# Shaping a minibinder for a HIT family protein

The target is a HIT family protein from Bacteroidia: MNHDCPFCSPLIEDHVFMETTEMLAVYNISPILPGHSMVIPRRHVESVNDLSENELDQLFRFARIVTKQLITFFKAEGFDWSLQESEAAGQSISHVHLHIIPRKAGDLEQPGDWHSRLQESKKELIDNPLRRKLSKKEISEIVSSLKTFIA

The starting design is a 91-residue minibinder: GRRFTREDSSAFAERMVSVLLSPEGPATDAEVAALVQAHVDILRSYDFASPRQVRRFADNMSFRLSLGADLTDEHERAIAEAYDEALRRAQ

This is the structural model for those sequences.
Amino acid sequence: MNHDCPFCSPLIEDHVFMETTEMLAVYNISPILPGHSMVIPRRHVESVNDLSENELDQLFRFARIVTKQLITFFKAEGFDWSLQESEAAGQSISHVHLHIIPRKAGDLEQPGDWHSRLQESKKELIDNPLRRKLSKKEISEIVSSLKTFIA
Amino acid sequence: GRRFTREDSSAFAERMVSVLLSPEGPATDAEVAALVQAHVDILRSYDFASPRQVRRFADNMSFRLSLGADLTDEHERAIAEAYDEALRRAQ
Repeated sequence: MNHDCPFCSPLIEDHVFMETTEMLAVYNISPILPGHSMVIPRRHVESVNDLSENELDQLFRFARIVTKQLITFFKAEGFDWSLQESEAAGQSISHVHLHIIPRKAGDLEQPGDWHSRLQESKKELIDNPLRRKLSKKEISEIVSSLKTFIA
Repeated sequence: GRRFTREDSSAFAERMVSVLLSPEGPATDAEVAALVQAHVDILRSYDFASPRQVRRFADNMSFRLSLGADLTDEHERAIAEAYDEALRRAQ
């Protein structure tokens, strides 16, 4: 376990709503839209290029399953996937993670505005009250609902 | 000031887990405030080798805090201020 990586921390377990032997589906604590989640390999891997072939296959297969559940649960019409690798692309946690963002018509001023929402700094979040961190209670309720939901 | 090392980062991460996942129950407001203050103190007192080291430390620790605790706006502001100061010093 990598002690420096928060995705490797036992603290992540309360945010997991779906999992396999090799992958976790984690609800985002600061969702930019309802249902914003991440698929994360259990193994600490910093680059997509270092995933095993099996892990790579599982990432996309699992992400598709997770996305379908999120779309149904949140009554979404579509989704964005985003995998940002390295600081140059805006990655803040050096552990492979695929963002899943359920989408509805009109949920943002422009369809592409989700990208800048992901890039906002903590200072900009103070000035942008719409992107707040969910409380532990709110996370617990959403995670529990997703765990028991059958599409 | 004291140079910031990977061992310092790991020690603080372990402290956060110990406090936030205590078998004795949820962390108290005082315990959370102490973790926030410790995070701020590290950002303000250590010499970081680069802005990248500052960003990596702060992102990892703030995310970990948010996984395990409900932070107030005051907590978030204090961390953000210390983070900006540390970035400027690390240039």

The site centres on a nonpolar patch formed by target P6, F7, P10, L11, I12, I29 and I93. Around it lie acidic target residues D4, E46 and E87 and basic target residues R131, K133 and K136. The binder meets this surface mainly through helices 1 and 3, helped by helix 4 and the loop before it.

Every structure and binding outcome here is a computed prediction, not an assay result. Each candidate makes a swap in the working design, the best design so far. Residues belong to the binder unless marked as the target's.

## 1. R52K

Problem: Does R52K, in helix 3, reduce the binder's affinity for the target?

Solution: No, predicted affinity stays about the same. R52 forms a salt bridge with target E87, which the shorter lysine only grazes. The bridge from R56 to target E46 also disappears, suggesting that neither pairing is essential here. The swap is not kept.

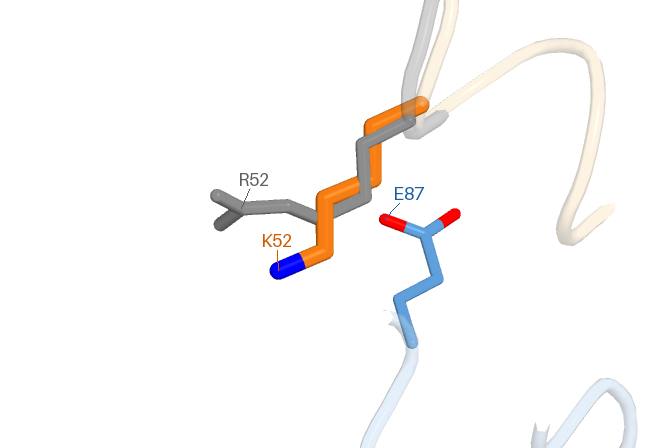
R52K beside target E87, with the old side chain gray, the new one orange and the target's residue blue. Only one of the repeated predictions is pictured each time, with dashes for its possible hydrogen bonds; only those that persist from model to model count as bonds in the text.

## 2. E14N

Problem: Is there any binding penalty from E14N, in helix 1?

Solution: None is predicted, and no bonus either. Glutamate brushes target H3, whereas asparagine hydrogen-bonds to target N2. V17 meanwhile loses contact with target L11, which may offset the new bond. E14 stays.

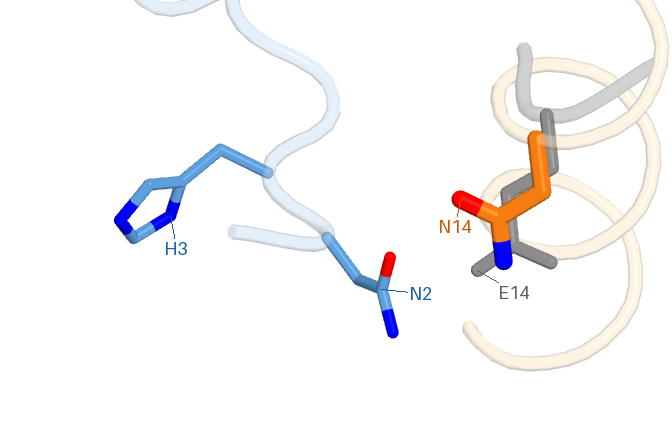
E14N with target N2 and H3.

## 3. S62Q

Problem: How does S62Q, in helix 3, rate as a change to binding?

Solution: Most likely neutral, by prediction. Serine and the longer glutamine both merely skim target K133, so the extra reach finds no new partner. S62 stays.

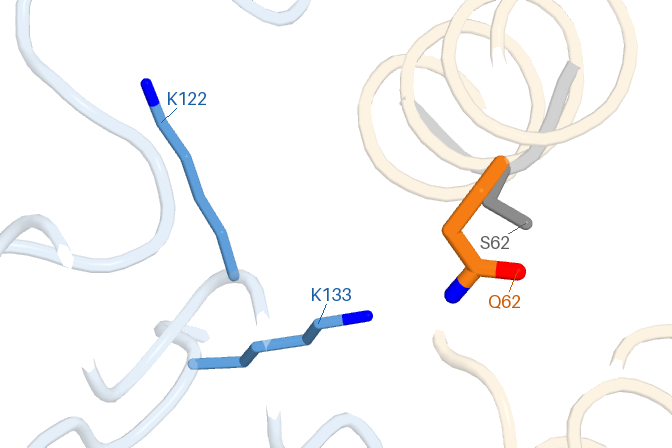
S62Q with target K122 and K133.

## 4. L67T

Problem: After L67T, in helix 3, does the binder bind more or less avidly?

Solution: Less avidly, the prediction suggests. Leucine nestles against target L11, I12 and H15. Threonine no longer reaches target I12, and F63 loses target I29. A smaller, partly polar side chain probably covers this nonpolar surface less well. L67 stays.

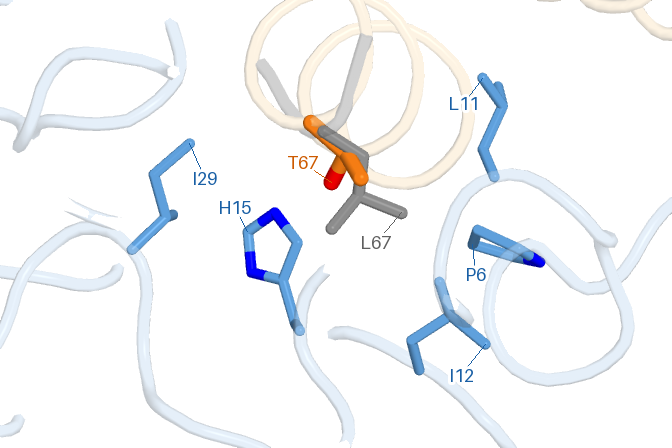
L67T with target P6, L11, I12, H15 and I29.

## 5. D70Q

Problem: Does D70Q, in the loop after helix 3, reduce affinity?

Solution: Yes, predicted affinity falls. Glutamine keeps aspartate's contact with target S135 and its hydrogen bond to the backbone of target K136, but no longer rests against that lysine. A short, negative side chain may suit this basic edge better. D70 stays.

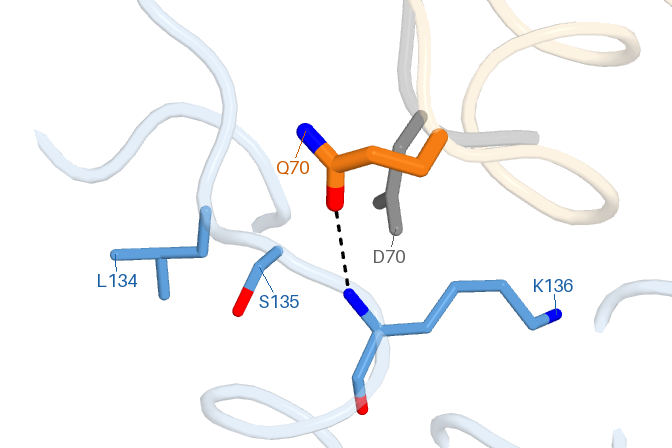
D70Q with target L134, S135 and K136.

## 6. L20I

Problem: Does L20I, in helix 1, carry a binding penalty?

Solution: Neither a penalty nor a bonus is computed. Both isomers lie against target L11, which seems to accept either shape. R64 gains a hydrogen bond to target S9 and L67 reaches target P6, without evident benefit. L20 stays.

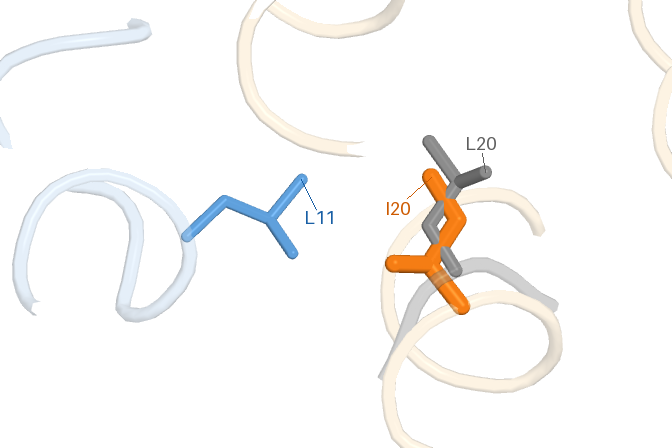
L20I beside target L11.

## 7. F63L

Problem: How does F63L, in helix 3, rate for binding?

Solution: Most likely beneficial, as modelled. Leucine keeps the ring's contacts with target P6 and F7 but trades target I29 for target I93. A13 and M61 now meet target D4, while R64 gains a hydrogen bond to target S9 and loses one to the backbone of target D4. The smaller hydrophobic side chain may let the helices settle more snugly. This candidate becomes the working design.

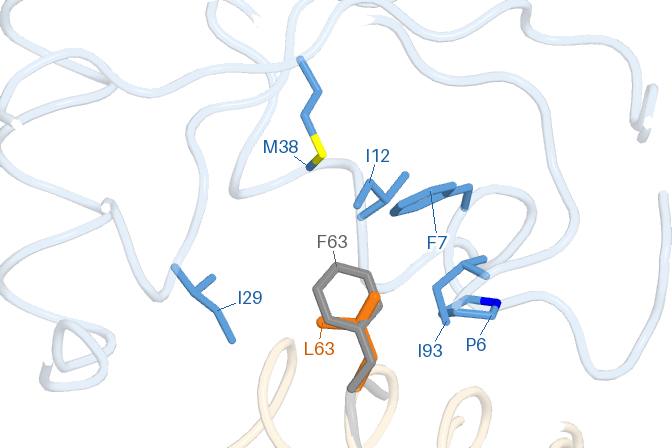
F63L with target P6, F7, I12, I29, M38 and I93.

## 8. A13D

Problem: With A13D, in helix 1, is binding more or less avid?

Solution: Apparently neither; predicted binding looks unchanged. Alanine touches target D4, while aspartate lies against target H3 instead, perhaps because like charges repel. Binder S9 loses its hydrogen bond to target D4 and M61 its contact there, but R64 regains its bond to that residue's backbone. The shifts may roughly cancel. A13 stays.

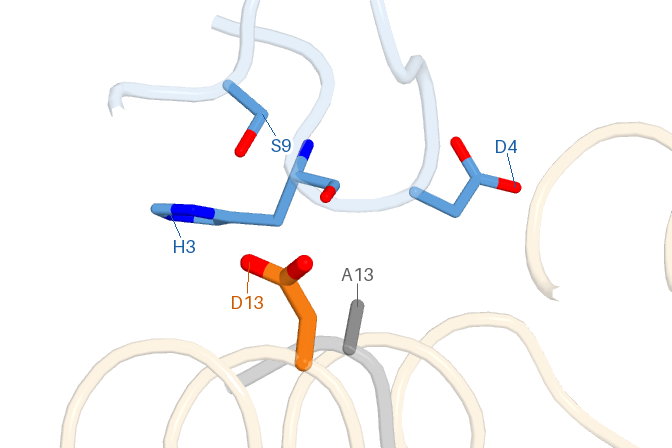
A13D with target H3, D4 and S9.

## 9. R56L

Problem: Does R56L, in helix 3, lower affinity for the target?

Solution: Yes, it lowers computed affinity. In the working design R56 forms a salt bridge with target D4, whereas leucine finds no lasting partner. A13 and M61 also leave target D4, and R64 loses its bond to target S9. The positive charge probably helps hold this acidic stretch against the binder. R56 stays.

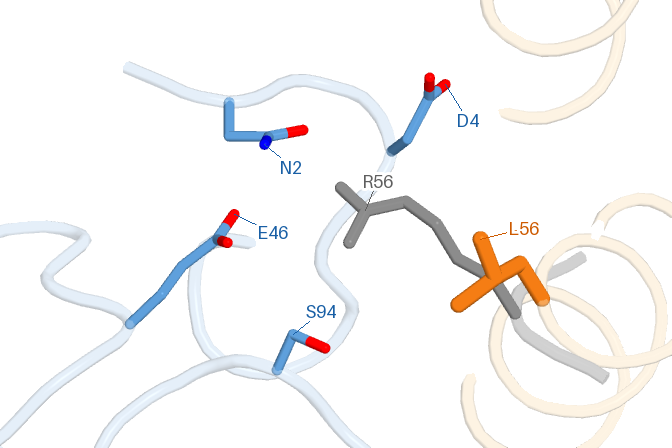
R56L with target N2, D4, E46 and S94.

## 10. G68W

Problem: Is there any binding penalty from G68W, at the end of helix 3?

Solution: Yes, a large one is predicted. Glycine's backbone hydrogen-bonds to target K136. With tryptophan, the binder cannot be placed reliably on the target, so no new contacts explain the result. The bulky ring may not fit, or the helix end may need glycine's backbone freedom. G68 stays.

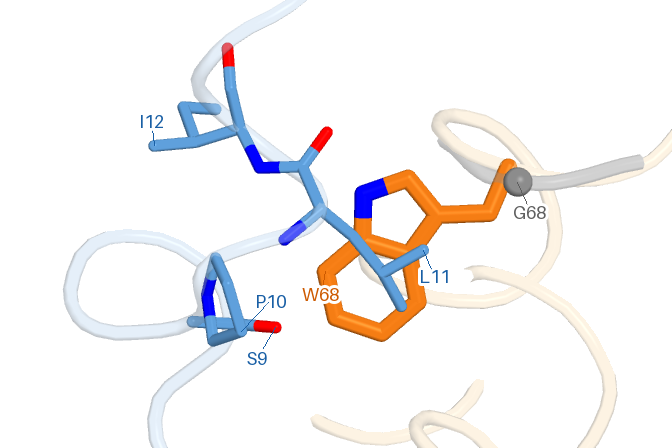
G68W laid onto the working design's pose, with target S9, P10, L11 and I12.

## 11. R64M

Problem: How does R64M, in helix 3, rate as a change to binding?

Solution: Most likely beneficial, and by a large predicted margin. Arginine hydrogen-bonds to target S9 and the backbone of target H3 and C5, while touching target D4 and L11. Methionine gives up those bonds and lies along target D4, C5, P6 and L11. R6 also gains a salt bridge with target D4, and binder S9 presses against that same aspartate.

A flexible, nonpolar chain plausibly fits beside target P6 and L11 without the cost of stripping water from a charged group. The swap joins F63L in the working design.

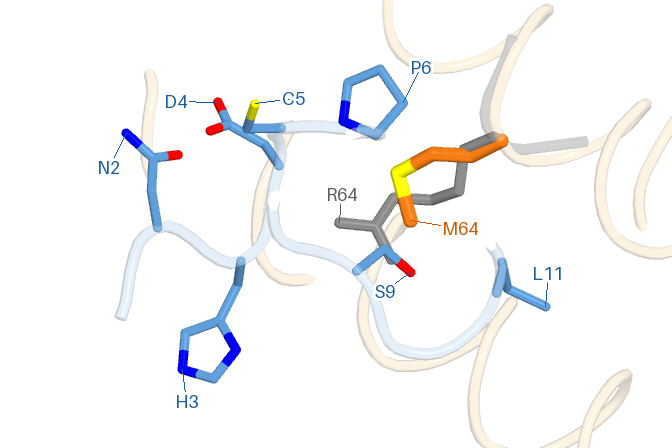
R64M with target H3, D4, C5, P6, S9 and L11.

## 12. D84E

Problem: After D84E, in helix 4, does the binder hold on more or less avidly?

Solution: Neither, it seems; modelled binding is about the same. Aspartate has no consistent partner, and the longer glutamate only brushes target E124 and L125, probably too lightly to matter. D84 stays.

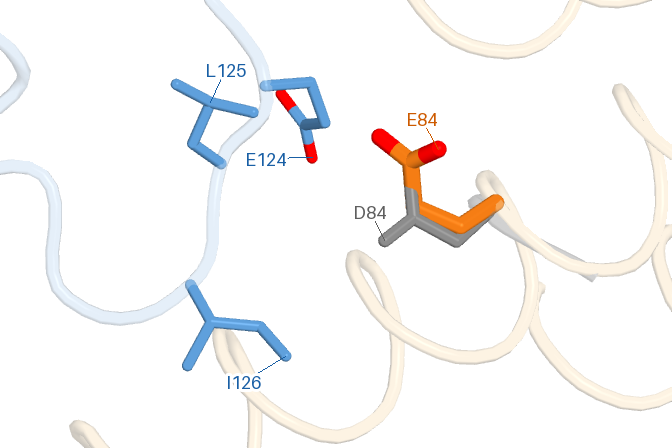
D84E with target E124, L125 and I126.

## 13. V17L

Problem: Does V17L, in helix 1, reduce affinity?

Solution: No, expected affinity is left much as it is. Valine and leucine both cover target P10 and L11, so the added bulk reaches nothing new. R6 loses its salt bridge with target D4 at no evident net cost. V17 stays.

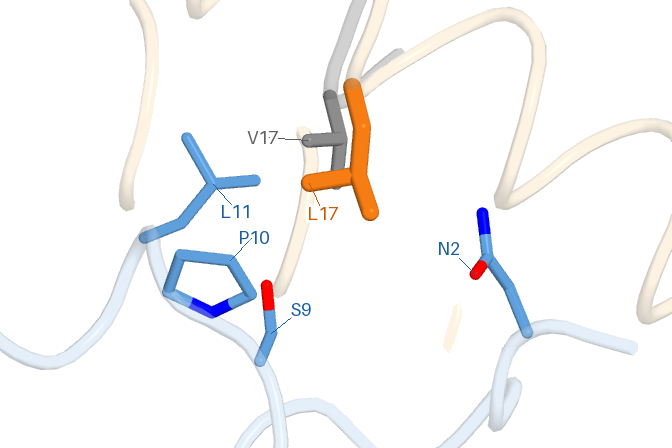
V17L with target N2, S9, P10 and L11.

## 14. D84I

Problem: Does D84I, in helix 4, bring a binding penalty?

Solution: No penalty is predicted, nor any bonus. Where aspartate makes no lasting contact, isoleucine just grazes target E124, and the backbone of L67 gains a hydrogen bond to target H15. With glutamate and isoleucine both tolerated, this position looks peripheral. D84 stays.

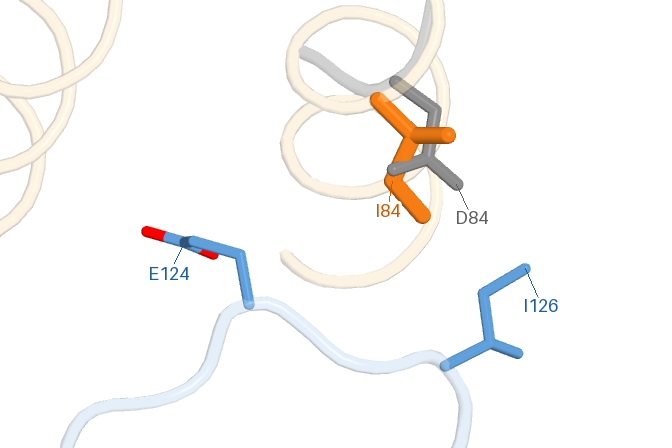
D84I with target E124 and I126.

## 15. E76D

Problem: How does E76D, in helix 4, rate for binding?

Solution: Neutral, most likely, as computed. Glutamate forms salt bridges with target R131 and K133. The shorter aspartate keeps the bridge to target K133 and meets target I126, which may make up for the lost pairing. E76 stays.

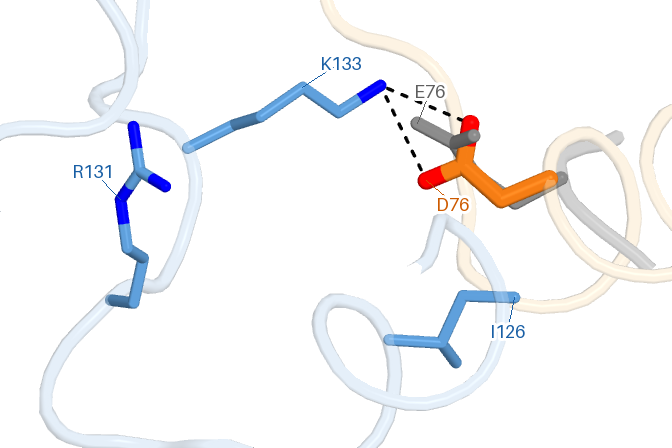
E76D with target I126, R131 and K133.

## 16. Y83F

Problem: After Y83F, in helix 4, is the target bound more or less avidly?

Solution: Apparently neither; the prediction hardly moves. Without its hydroxyl, the ring rests against target E124 in place of target L125, and M64 loses touch with target D4. The hydroxyl seems dispensable, but Y83 stays.

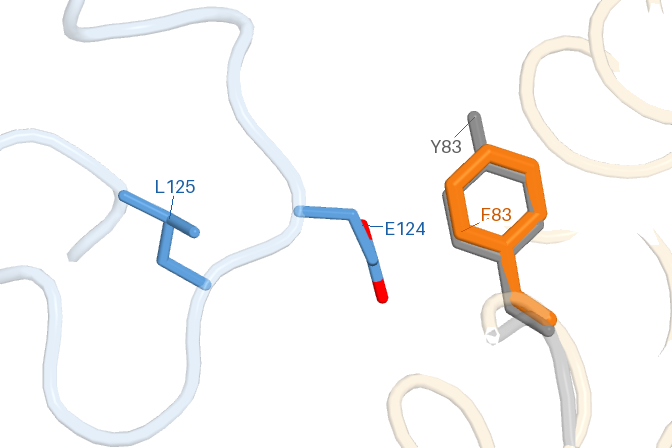
Y83F with target E124 and L125.

## 17. D59E

Problem: Does D59E, in helix 3, reduce the binder's affinity?

Solution: No, predicted affinity holds roughly steady. Both acids sit against target S92, so charge and partner are preserved despite the longer chain. D59 stays.

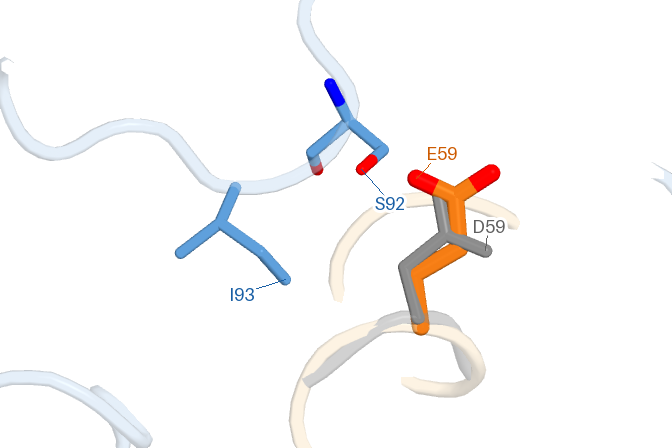
D59E with target S92 and I93.

## 18. R55Q

Problem: Is there any binding penalty from R55Q, in helix 3?

Solution: None is expected, and no bonus either. Arginine's salt bridge with target E87 gives way to glancing contacts with target E87 and Q91. As with R52K, pairing with this glutamate seems worth little, perhaps because water competes for the charges. R55 stays.

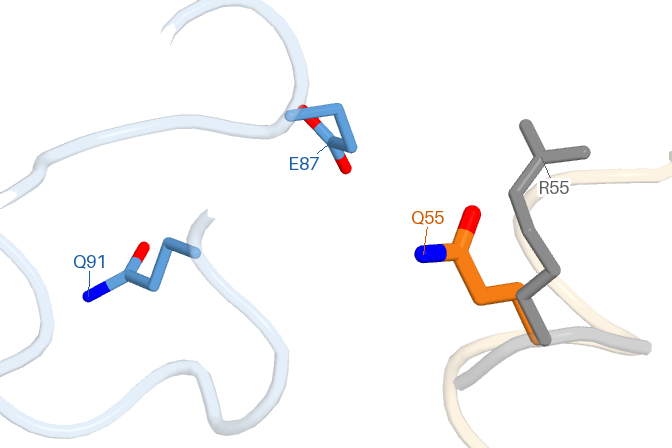
R55Q with target E87 and Q91.

## What this target wants from a binder

The best design overall is F63L+R64M: GRRFTREDSSAFAERMVSVLLSPEGPATDAEVAALVQAHVDILRSYDFASPRQVRRFADNMSLMLSLGADLTDEHERAIAEAYDEALRRAQ

It is predicted to bind far better than the starting design, and its interface is modelled with confidence.

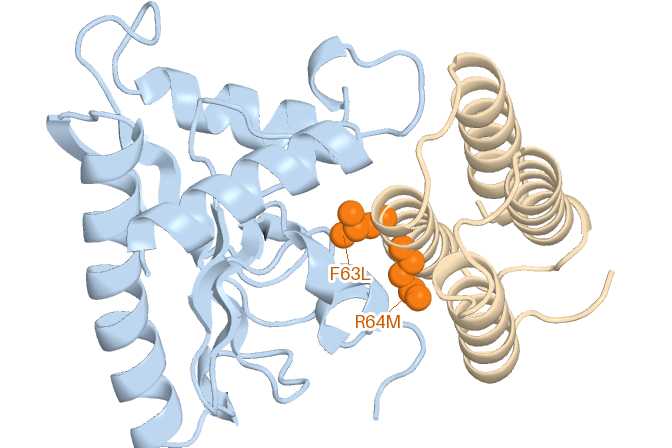
The whole complex, with the target pale blue, the binder pale orange and the side chains changed by F63L+R64M as orange spheres.

The predictions favor a nonpolar, well-fitted face on helix 3. L63 covers target P6, F7 and I93, M64 spans target D4 to P6 and target L11, and L67 meets target L11, I12 and H15. Fit appears to matter more than bulk or hydrogen bonding: leucine is preferred to phenylalanine at 63, and methionine strongly to arginine at 64. On helix 1, V17, L20 and L21 extend this cover over target P10 and L11, with similar aliphatic side chains tolerated at 17 and 20.

Around that core, the predictions favor arginine at 56 near target D4 and E46, glycine at 68, and aspartate at 70 beside target K136. Either acid serves at 59 and 76. The swaps tried at 13, 14, 52, 55, 62, 83 and 84 make little difference individually.

The changes to avoid, by these predictions, are a small polar residue at 67, a bulky ring at 68, and uncharged replacements such as leucine at 56 or glutamine at 70.